# Side-chain requirements of a minibinder for 6-carboxy-5,6,7,8-tetrahydropterin synthase

The target is 6-carboxy-5,6,7,8-tetrahydropterin synthase from Syntrophomonadaceae.

Target sequence: MPYYLTVSQNFEAAHYLSGYSGNCANIHGHTWKVEVTIVGSQLDSIGMLVDFRDIRRELAAVLVQFDHALINEIAPFDKINPTSENLAFFIYQHMKGQFAGYRLESVKVWESEHAWAVYKEEE

Starting minibinder: GEEVERLTYPREEVRFAFVAEREGIKRIIVKYKDGTFETVEVSAPLDVEIEEEEEEVIIIVRR

Backbone model:
């Protein structure tokens, strides 16, 4: 039976959505929350799947470019809309290809306290 | 509503500005062209309006 470990990190960033007919077509911002879940079955000698600090460090390395930025200025979001869905996919792809003994289960991106997108892949 | 605070920035120094809200706090972020930024926090029930004029970026906080 697998273990599931989740870490989260927030960042503040602005974006806009080209082709949208509402207020989202103008620059606006969010405090974004990102949750990364990994899964695995093999614990080490002290009962840990992986150190949470290692997961958080990897997530922070992906997110640092977006913090206090206009996401539309950062590739590939200069060519595709920086939606919660596209951010979740981007973060997933940049964290995938992981340590032996576990895999990346999902990335969840909260655009607000009430709305989120999740990206996951099947093995 | 009643204006309770007004912040003014030279437009030539500002790259962009935005408001982000979470957990009852609004964060007003002004990103400068030199890559630095300023953050002003206000209570979420207050309204925040950002106006970009020819020479100034103006942030108005209202009760």
């Amino acid at each position: 039976m697998p273990y599931y470990l989740t870490v989260s990190q927030n960042f503040e960033a602005a974006h806009y959505l080209s082709g949208y007919s509402g207020n989202c077509a103008n620059i606006h911002g969010h405090t974004w929350k990102v949750e990364v879940t990994i899964v695995g079955s093999q614990l080490d000698s002290i009962g840990m799947l992986v150190d949470f600090r290692d997961i958080r460090r990897e997530l922070a390395a992906v997110l640092v470019q977006f913090d206090h930025a206009l996401i539309n200025e950062i590739a590939p979001f200069d060519k595709i809309n920086p939606t919660s869905e596209n951010l979740a996919f981007f973060i997933y792809q940049h964290m995938k290809g992981q340590f032996a003994g576990y895999r990346l289960e999902s990335v969840k991106v909260w655009e607000s306290e009430h709305a989120w997108a999740v990206y996951k892949e099947e093995e | 509503g009643e204006e309770v605070e007004r912040l003014t920035y030279p437009r030539e120094e500002v790259r962009f500005a935005f408001v982000a809200e979470r957990e009852g706090i609004k964060r007003i972020i002004v990103k400068y062209k030199d890559g630095t930024f300023e953050t002003v926090e206000v209570s979420a029930p207050l309204d925040v309006e950002i106006e970009e004029e020819e020479e100034e970026v103006i942030i108005i906080v209202r009760r």

All structures and outcomes described here are computed predictions that have not been tested by experiment.

## Strands 2 and 3 and their surroundings

The first mutant, Arg22Trp/Arg27Lys, is predicted to boost binding greatly. On binder strand 2, Arg22 lies against target Thr31 and Glu113 and hydrogen bonds to the Thr31 backbone. Tryptophan gives up that bond but spreads its broad ring onto target Lys33, Trp110 and Ser112 as well. On strand 3, Lys27 keeps arginine's packing against target Glu12 and adds a salt bridge. Either the wider packing or the charge pair could account for the gain, and both swaps enter the working design.

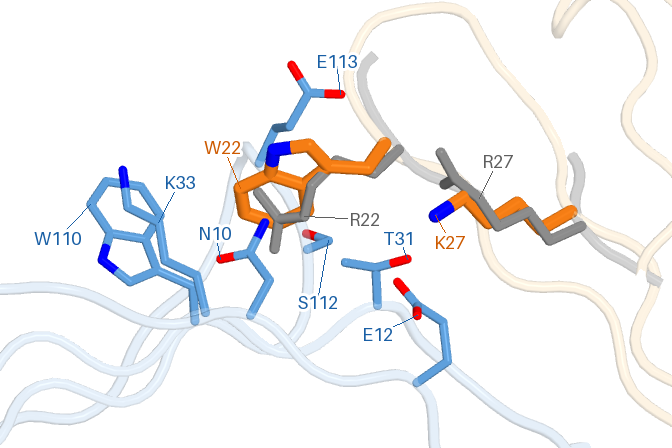
Arg22Trp/Arg27Lys, with old side chains in gray, new ones in orange and target residues, including Glu12, Thr31 and Trp110, in blue. Only one of the repeated predictions is pictured each time, with dashes for its possible hydrogen bonds; only those that persist from model to model count as bonds in the text.

Val19Ala/Thr39Tyr is computed to be unfavorable. Binder position 19, on strand 2, only grazes target Gly29 and His30 with either side chain, while tyrosine on strand 4 loses threonine's marginal contact with target His68. Binder Phe16 and Phe18 also lose touch with target Ala14 and His28, respectively, so the cost may be indirect.

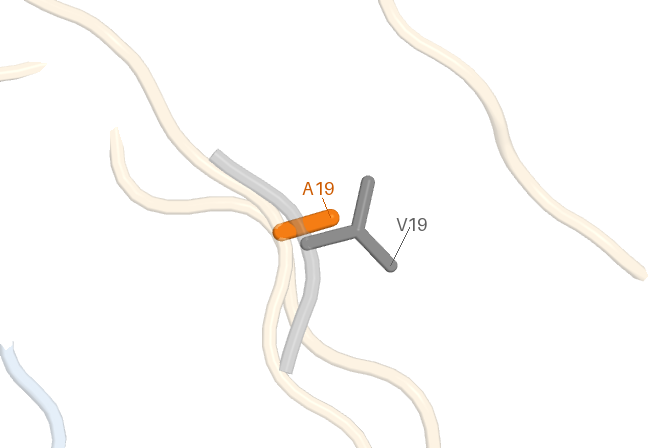
Val19Ala, with no target residue near enough to be drawn.

With Glu23Phe/Ile29Met, predicted affinity falls sharply. In the binder loop, Phe23 retains the backbone hydrogen bond to target Glu113 and adds packing there. On strand 3, Ile29 spans target Glu12 and His68, whereas methionine meets only His68. The branched isoleucine may fill this space better, although the two swaps cannot be separated.

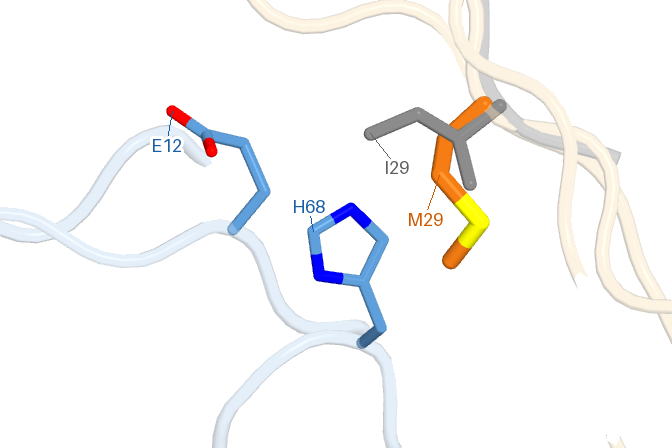
Ile29Met beside target Glu12 and His68.

Phe37Thr/Thr39Ser brings a predicted loss. Both swaps shrink strand 4 side chains near target His68: Thr37 scarcely reaches the histidine that phenylalanine rested against, and Ser39 makes no lasting contact. Poorer coverage of His68 is a plausible cause.

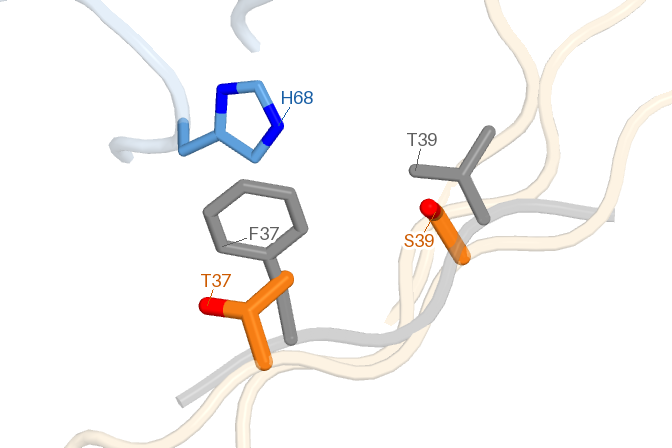
Phe37Thr/Thr39Ser beside target His68.

Predicted binding is greatly reduced in Ala20Asn/Glu23Tyr. On strand 2, Asn20 keeps alanine's packing against target His30 and Thr31 and adds a hydrogen bond to the latter, while Tyr23 preserves the backbone bond to target Glu113. Binder Phe18 exchanges target His28 for His30. These contacts do not readily explain so large a loss, though confining a polar amide where a methyl group sat may be costly.

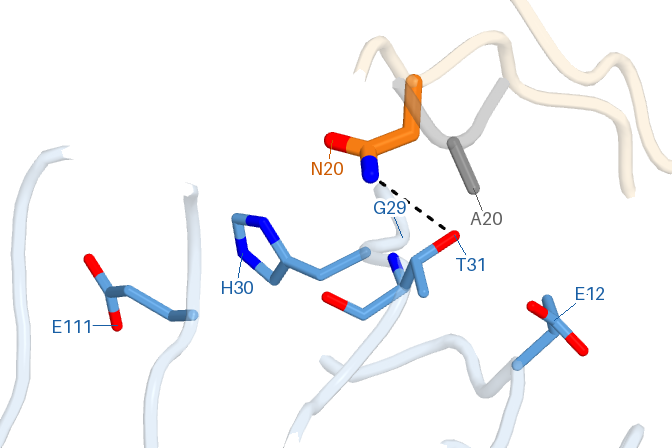
Ala20Asn among target residues including Gly29, His30 and Thr31.

Ala20Ser/Trp22His is computed to be strongly unfavorable. Ser20 gains hydrogen bonds to target Glu12 and Thr31, but His22 retains only Thr31 from the target patch that tryptophan covered. The new bonds, which must compete with water, apparently cannot offset the lost packing.

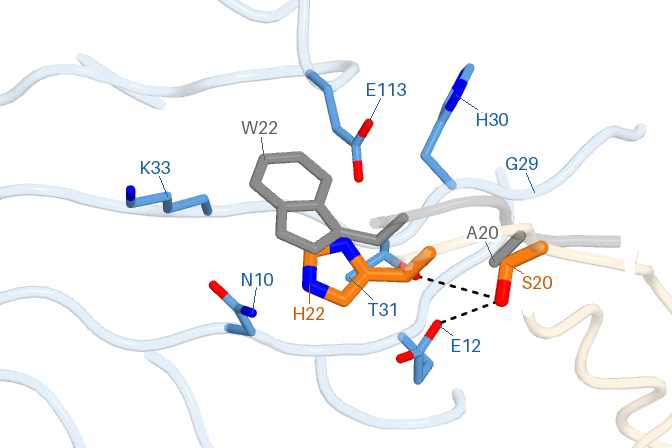
Ala20Ser/Trp22His with target residues including Glu12, His30, Thr31 and Lys33.

Phe18Ala/Glu23Ala is predicted to diminish binding. From strand 2, Phe18 lies across target Glu12, Ala13, Ala14, His28 and Gly29, of which alanine keeps only His28. Ala23 also loses the backbone bond to target Glu113. A new backbone hydrogen bond between binder Val19 and target Gly29 may partly compensate for removing the ring.

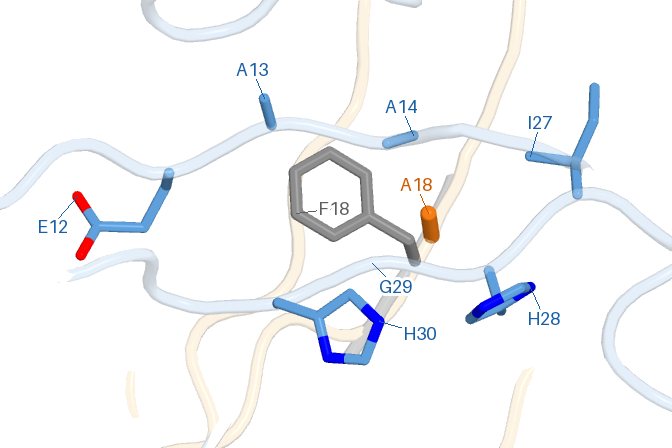
Phe18Ala with target residues including Glu12, Ala13, Ala14, His28 and Gly29.

Lys27Ile/Ile29Ala gives a large predicted loss. The mutant cannot be placed reliably on the target, so its contacts are unknown. The swaps remove both the charge that paired with target Glu12 and the bulk that spanned target Glu12 and His68, suggesting that this part of strand 3 helps anchor the binder.

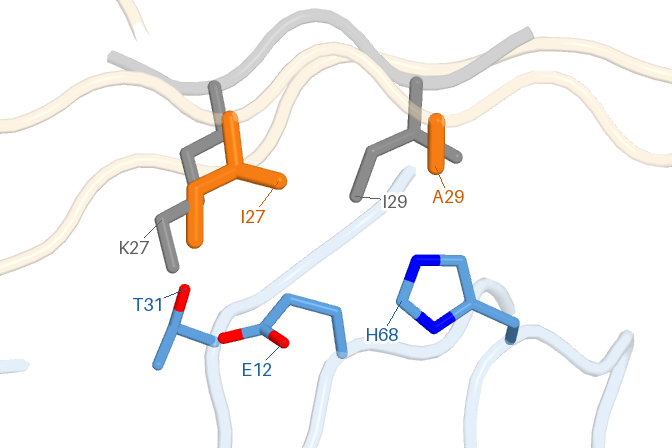
Lys27Ile/Ile29Ala with target Glu12, Thr31 and His68.

For Phe16Ser/Trp22Ser, predicted affinity again falls steeply, and no dependable binding geometry emerges. In the working design, Phe16 rests on target Ala14, Ala69 and Leu70, while Trp22 covers the patch around target Trp110. Small, polar serines presumably cannot replace the surface buried by these rings at opposite ends of strand 2.

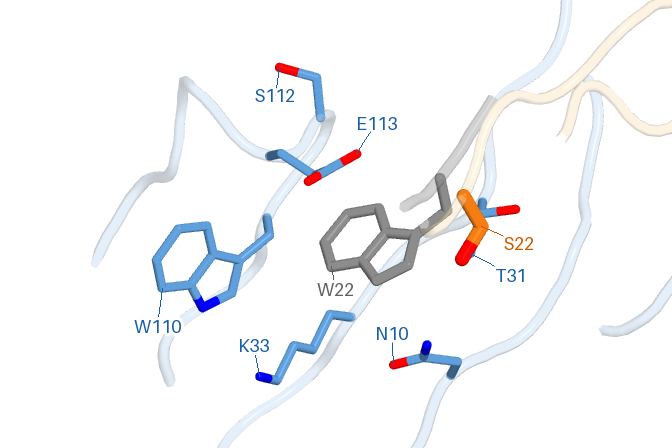
Trp22Ser, with the mutant laid onto the earlier design's pose, near target Thr31, Lys33, Trp110 and Glu113.

## The side facing target His68 and Glu73

Glu23Lys/Phe37Val reduces predicted binding. Lysine might be expected to pair with target Glu113, yet it only brushes that residue, and the backbone hydrogen bond is lost. Val37 still meets target His68, although with a smaller side chain than phenylalanine. Either change could be responsible.

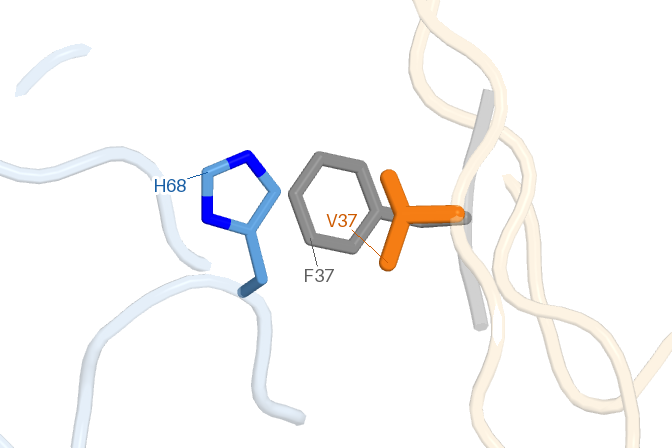
Phe37Val beside target His68.

Arg15Met/Phe37Tyr is computed to be highly unfavorable. The salt bridge from Arg15, on strand 2, to target Glu73 disappears, and the binder adopts a different pose. Met15 now skims target Ile80 and Asn86, while Tyr37 leaves target His68 for Phe89, Gln93 and Glu121, hydrogen bonding to target Lys96 and Glu121. The original salt bridge may help set the binder's orientation.

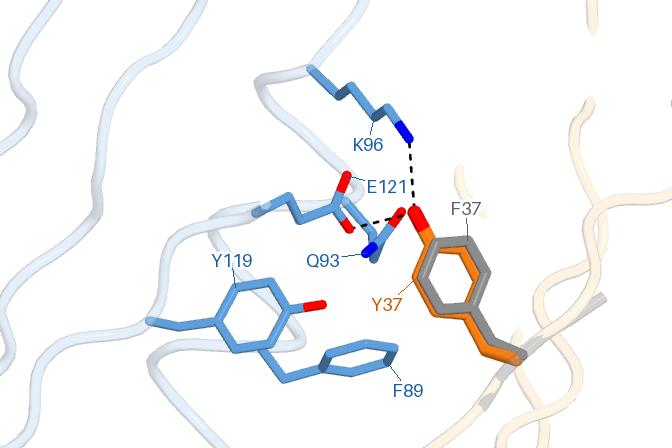
Phe37Tyr, with the old binder laid onto the new pose, near target Phe89, Gln93, Lys96 and Glu121.

A large predicted loss also follows Phe16Gln/Ile29Leu. Here too the pose changes. Gln16 stays against target Ala69 and Leu70 and hydrogen bonds to target Glu73 and the Leu70 backbone, but it loses target Ala14. Leu29 keeps target His68 and loses Glu12. As at binder position 20, added polar bonds seem a poor substitute for a close nonpolar fit.

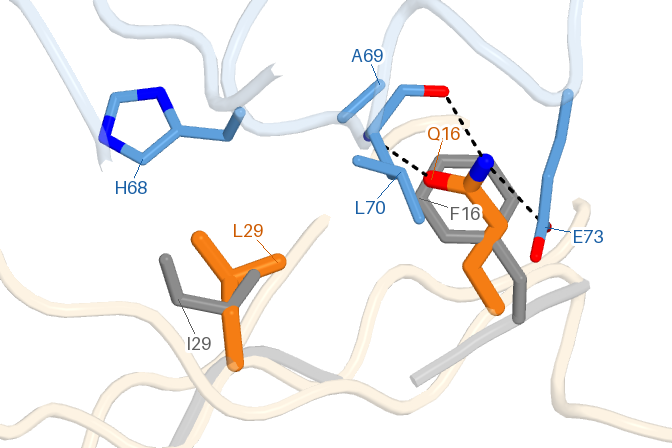
Phe16Gln/Ile29Leu, with the old binder laid onto the new pose, near target His68, Ala69, Leu70 and Glu73.

## Around target Glu12 and His68

Phe18Leu/Ile29Thr is predicted to diminish binding severely. Leu18 holds target Ala13, Ala14 and Gly29 but no longer reaches Glu12 or His28, and Thr29 touches only target His68. Methionine, leucine and threonine at position 29 thus all forfeit target Glu12. Together they suggest that isoleucine's particular shape and nonpolar character matter, although it is never swapped alone.

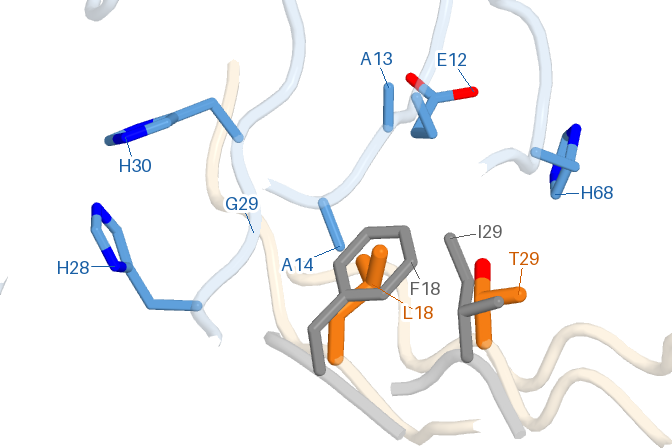
Phe18Leu/Ile29Thr with target residues including Glu12, Ala14, Gly29 and His68.

With Lys27Arg/Lys31Ala, predicted affinity falls. Arg27 still lies against target Glu12 but forms no salt bridge, and Ala31, on the same strand, cannot supply lysine's hydrogen bond to the backbone of target His68. Each swap removes a polar link, so both may contribute.

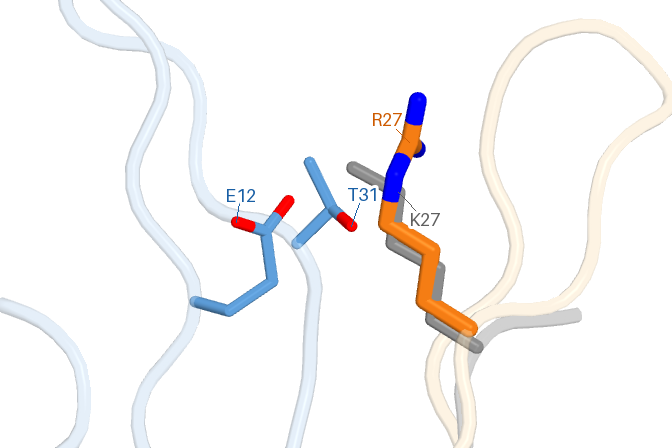
Lys27Arg beside target Glu12 and Thr31.

With Phe37Tyr/Glu52Leu, predicted affinity rises. Tyr37 rests against target His68 as phenylalanine did, and position 52, on strand 5, has no persistent target contact before or after. The contacts therefore do not explain the gain, and neither swap can be credited alone. Tyrosine's acceptance here does point to Arg15Met as the likelier cause of the predicted loss in Arg15Met/Phe37Tyr. Both Tyr37 and Leu52 join the working design.

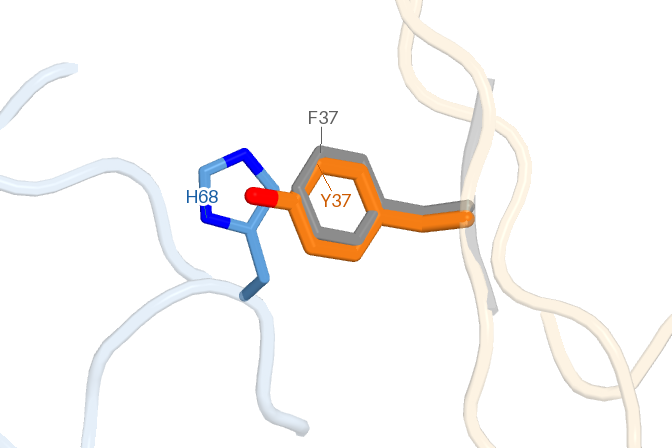
Phe37Tyr beside target His68.

Against this updated working design, Trp22His/Lys27Arg is computed to be unfavorable. His22 again contacts only target Thr31, and Arg27 loses the salt bridge and most of its contact with target Glu12. Keeping an aromatic ring and a positive charge appears insufficient when their size and geometry change.

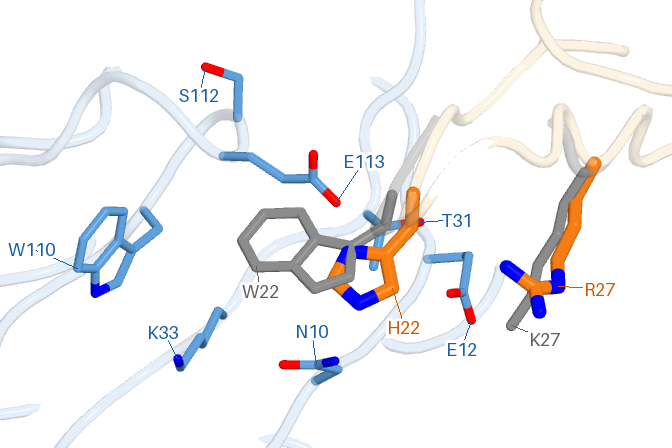
Trp22His/Lys27Arg with target residues including Glu12, Thr31, Lys33 and Trp110.

## The interface as a whole

The best design is Arg22Trp/Arg27Lys/Phe37Tyr/Glu52Leu, a large predicted gain over the start, with a confidently modelled interface.

Final sequence: GEEVERLTYPREEVRFAFVAEWEGIKKIIVKYKDGTYETVEVSAPLDVEIELEEEEVIIIVRR

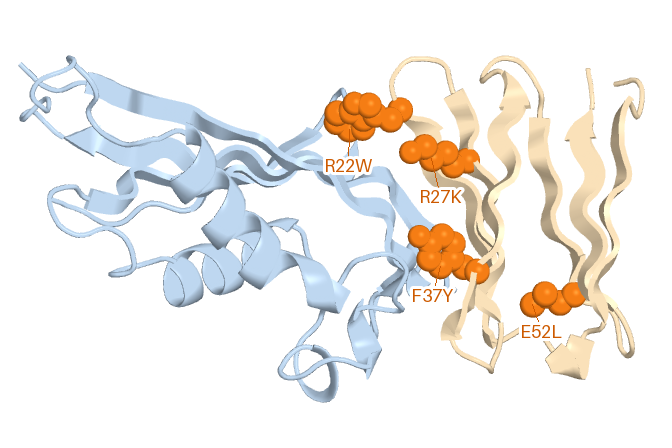
The final complex, with the target in pale blue, the binder in pale orange and side chains that differ from the start as orange spheres.

The predictions favor large aromatic side chains along binder strand 2: Phe16 against target Ala14, Ala69 and Leu70, Phe18 across target Glu12 to Ala14 and Gly29, and Trp22 over the patch around target Thr31 and Trp110. Between them, they favor a small, nonpolar Ala20. On the neighboring strands, they favor Ile29 spanning target Glu12 and His68, and an aromatic residue at 37 against His68, with Tyr37 alongside Leu52 in the best design.

The favored polar links are salt bridges from binder Lys27 and Arg15 to target Glu12 and Glu73, respectively, a hydrogen bond from binder Lys31 to the target His68 backbone, and another from the binder Glu23 backbone to target Glu113. Since every mutant pairs two swaps, these assignments remain inferences. Within that limit, the predictions argue against shrinking the aromatic residues, replacing Ile29 or Glu23, breaking the salt bridges, or trading close packing for extra hydrogen bonds.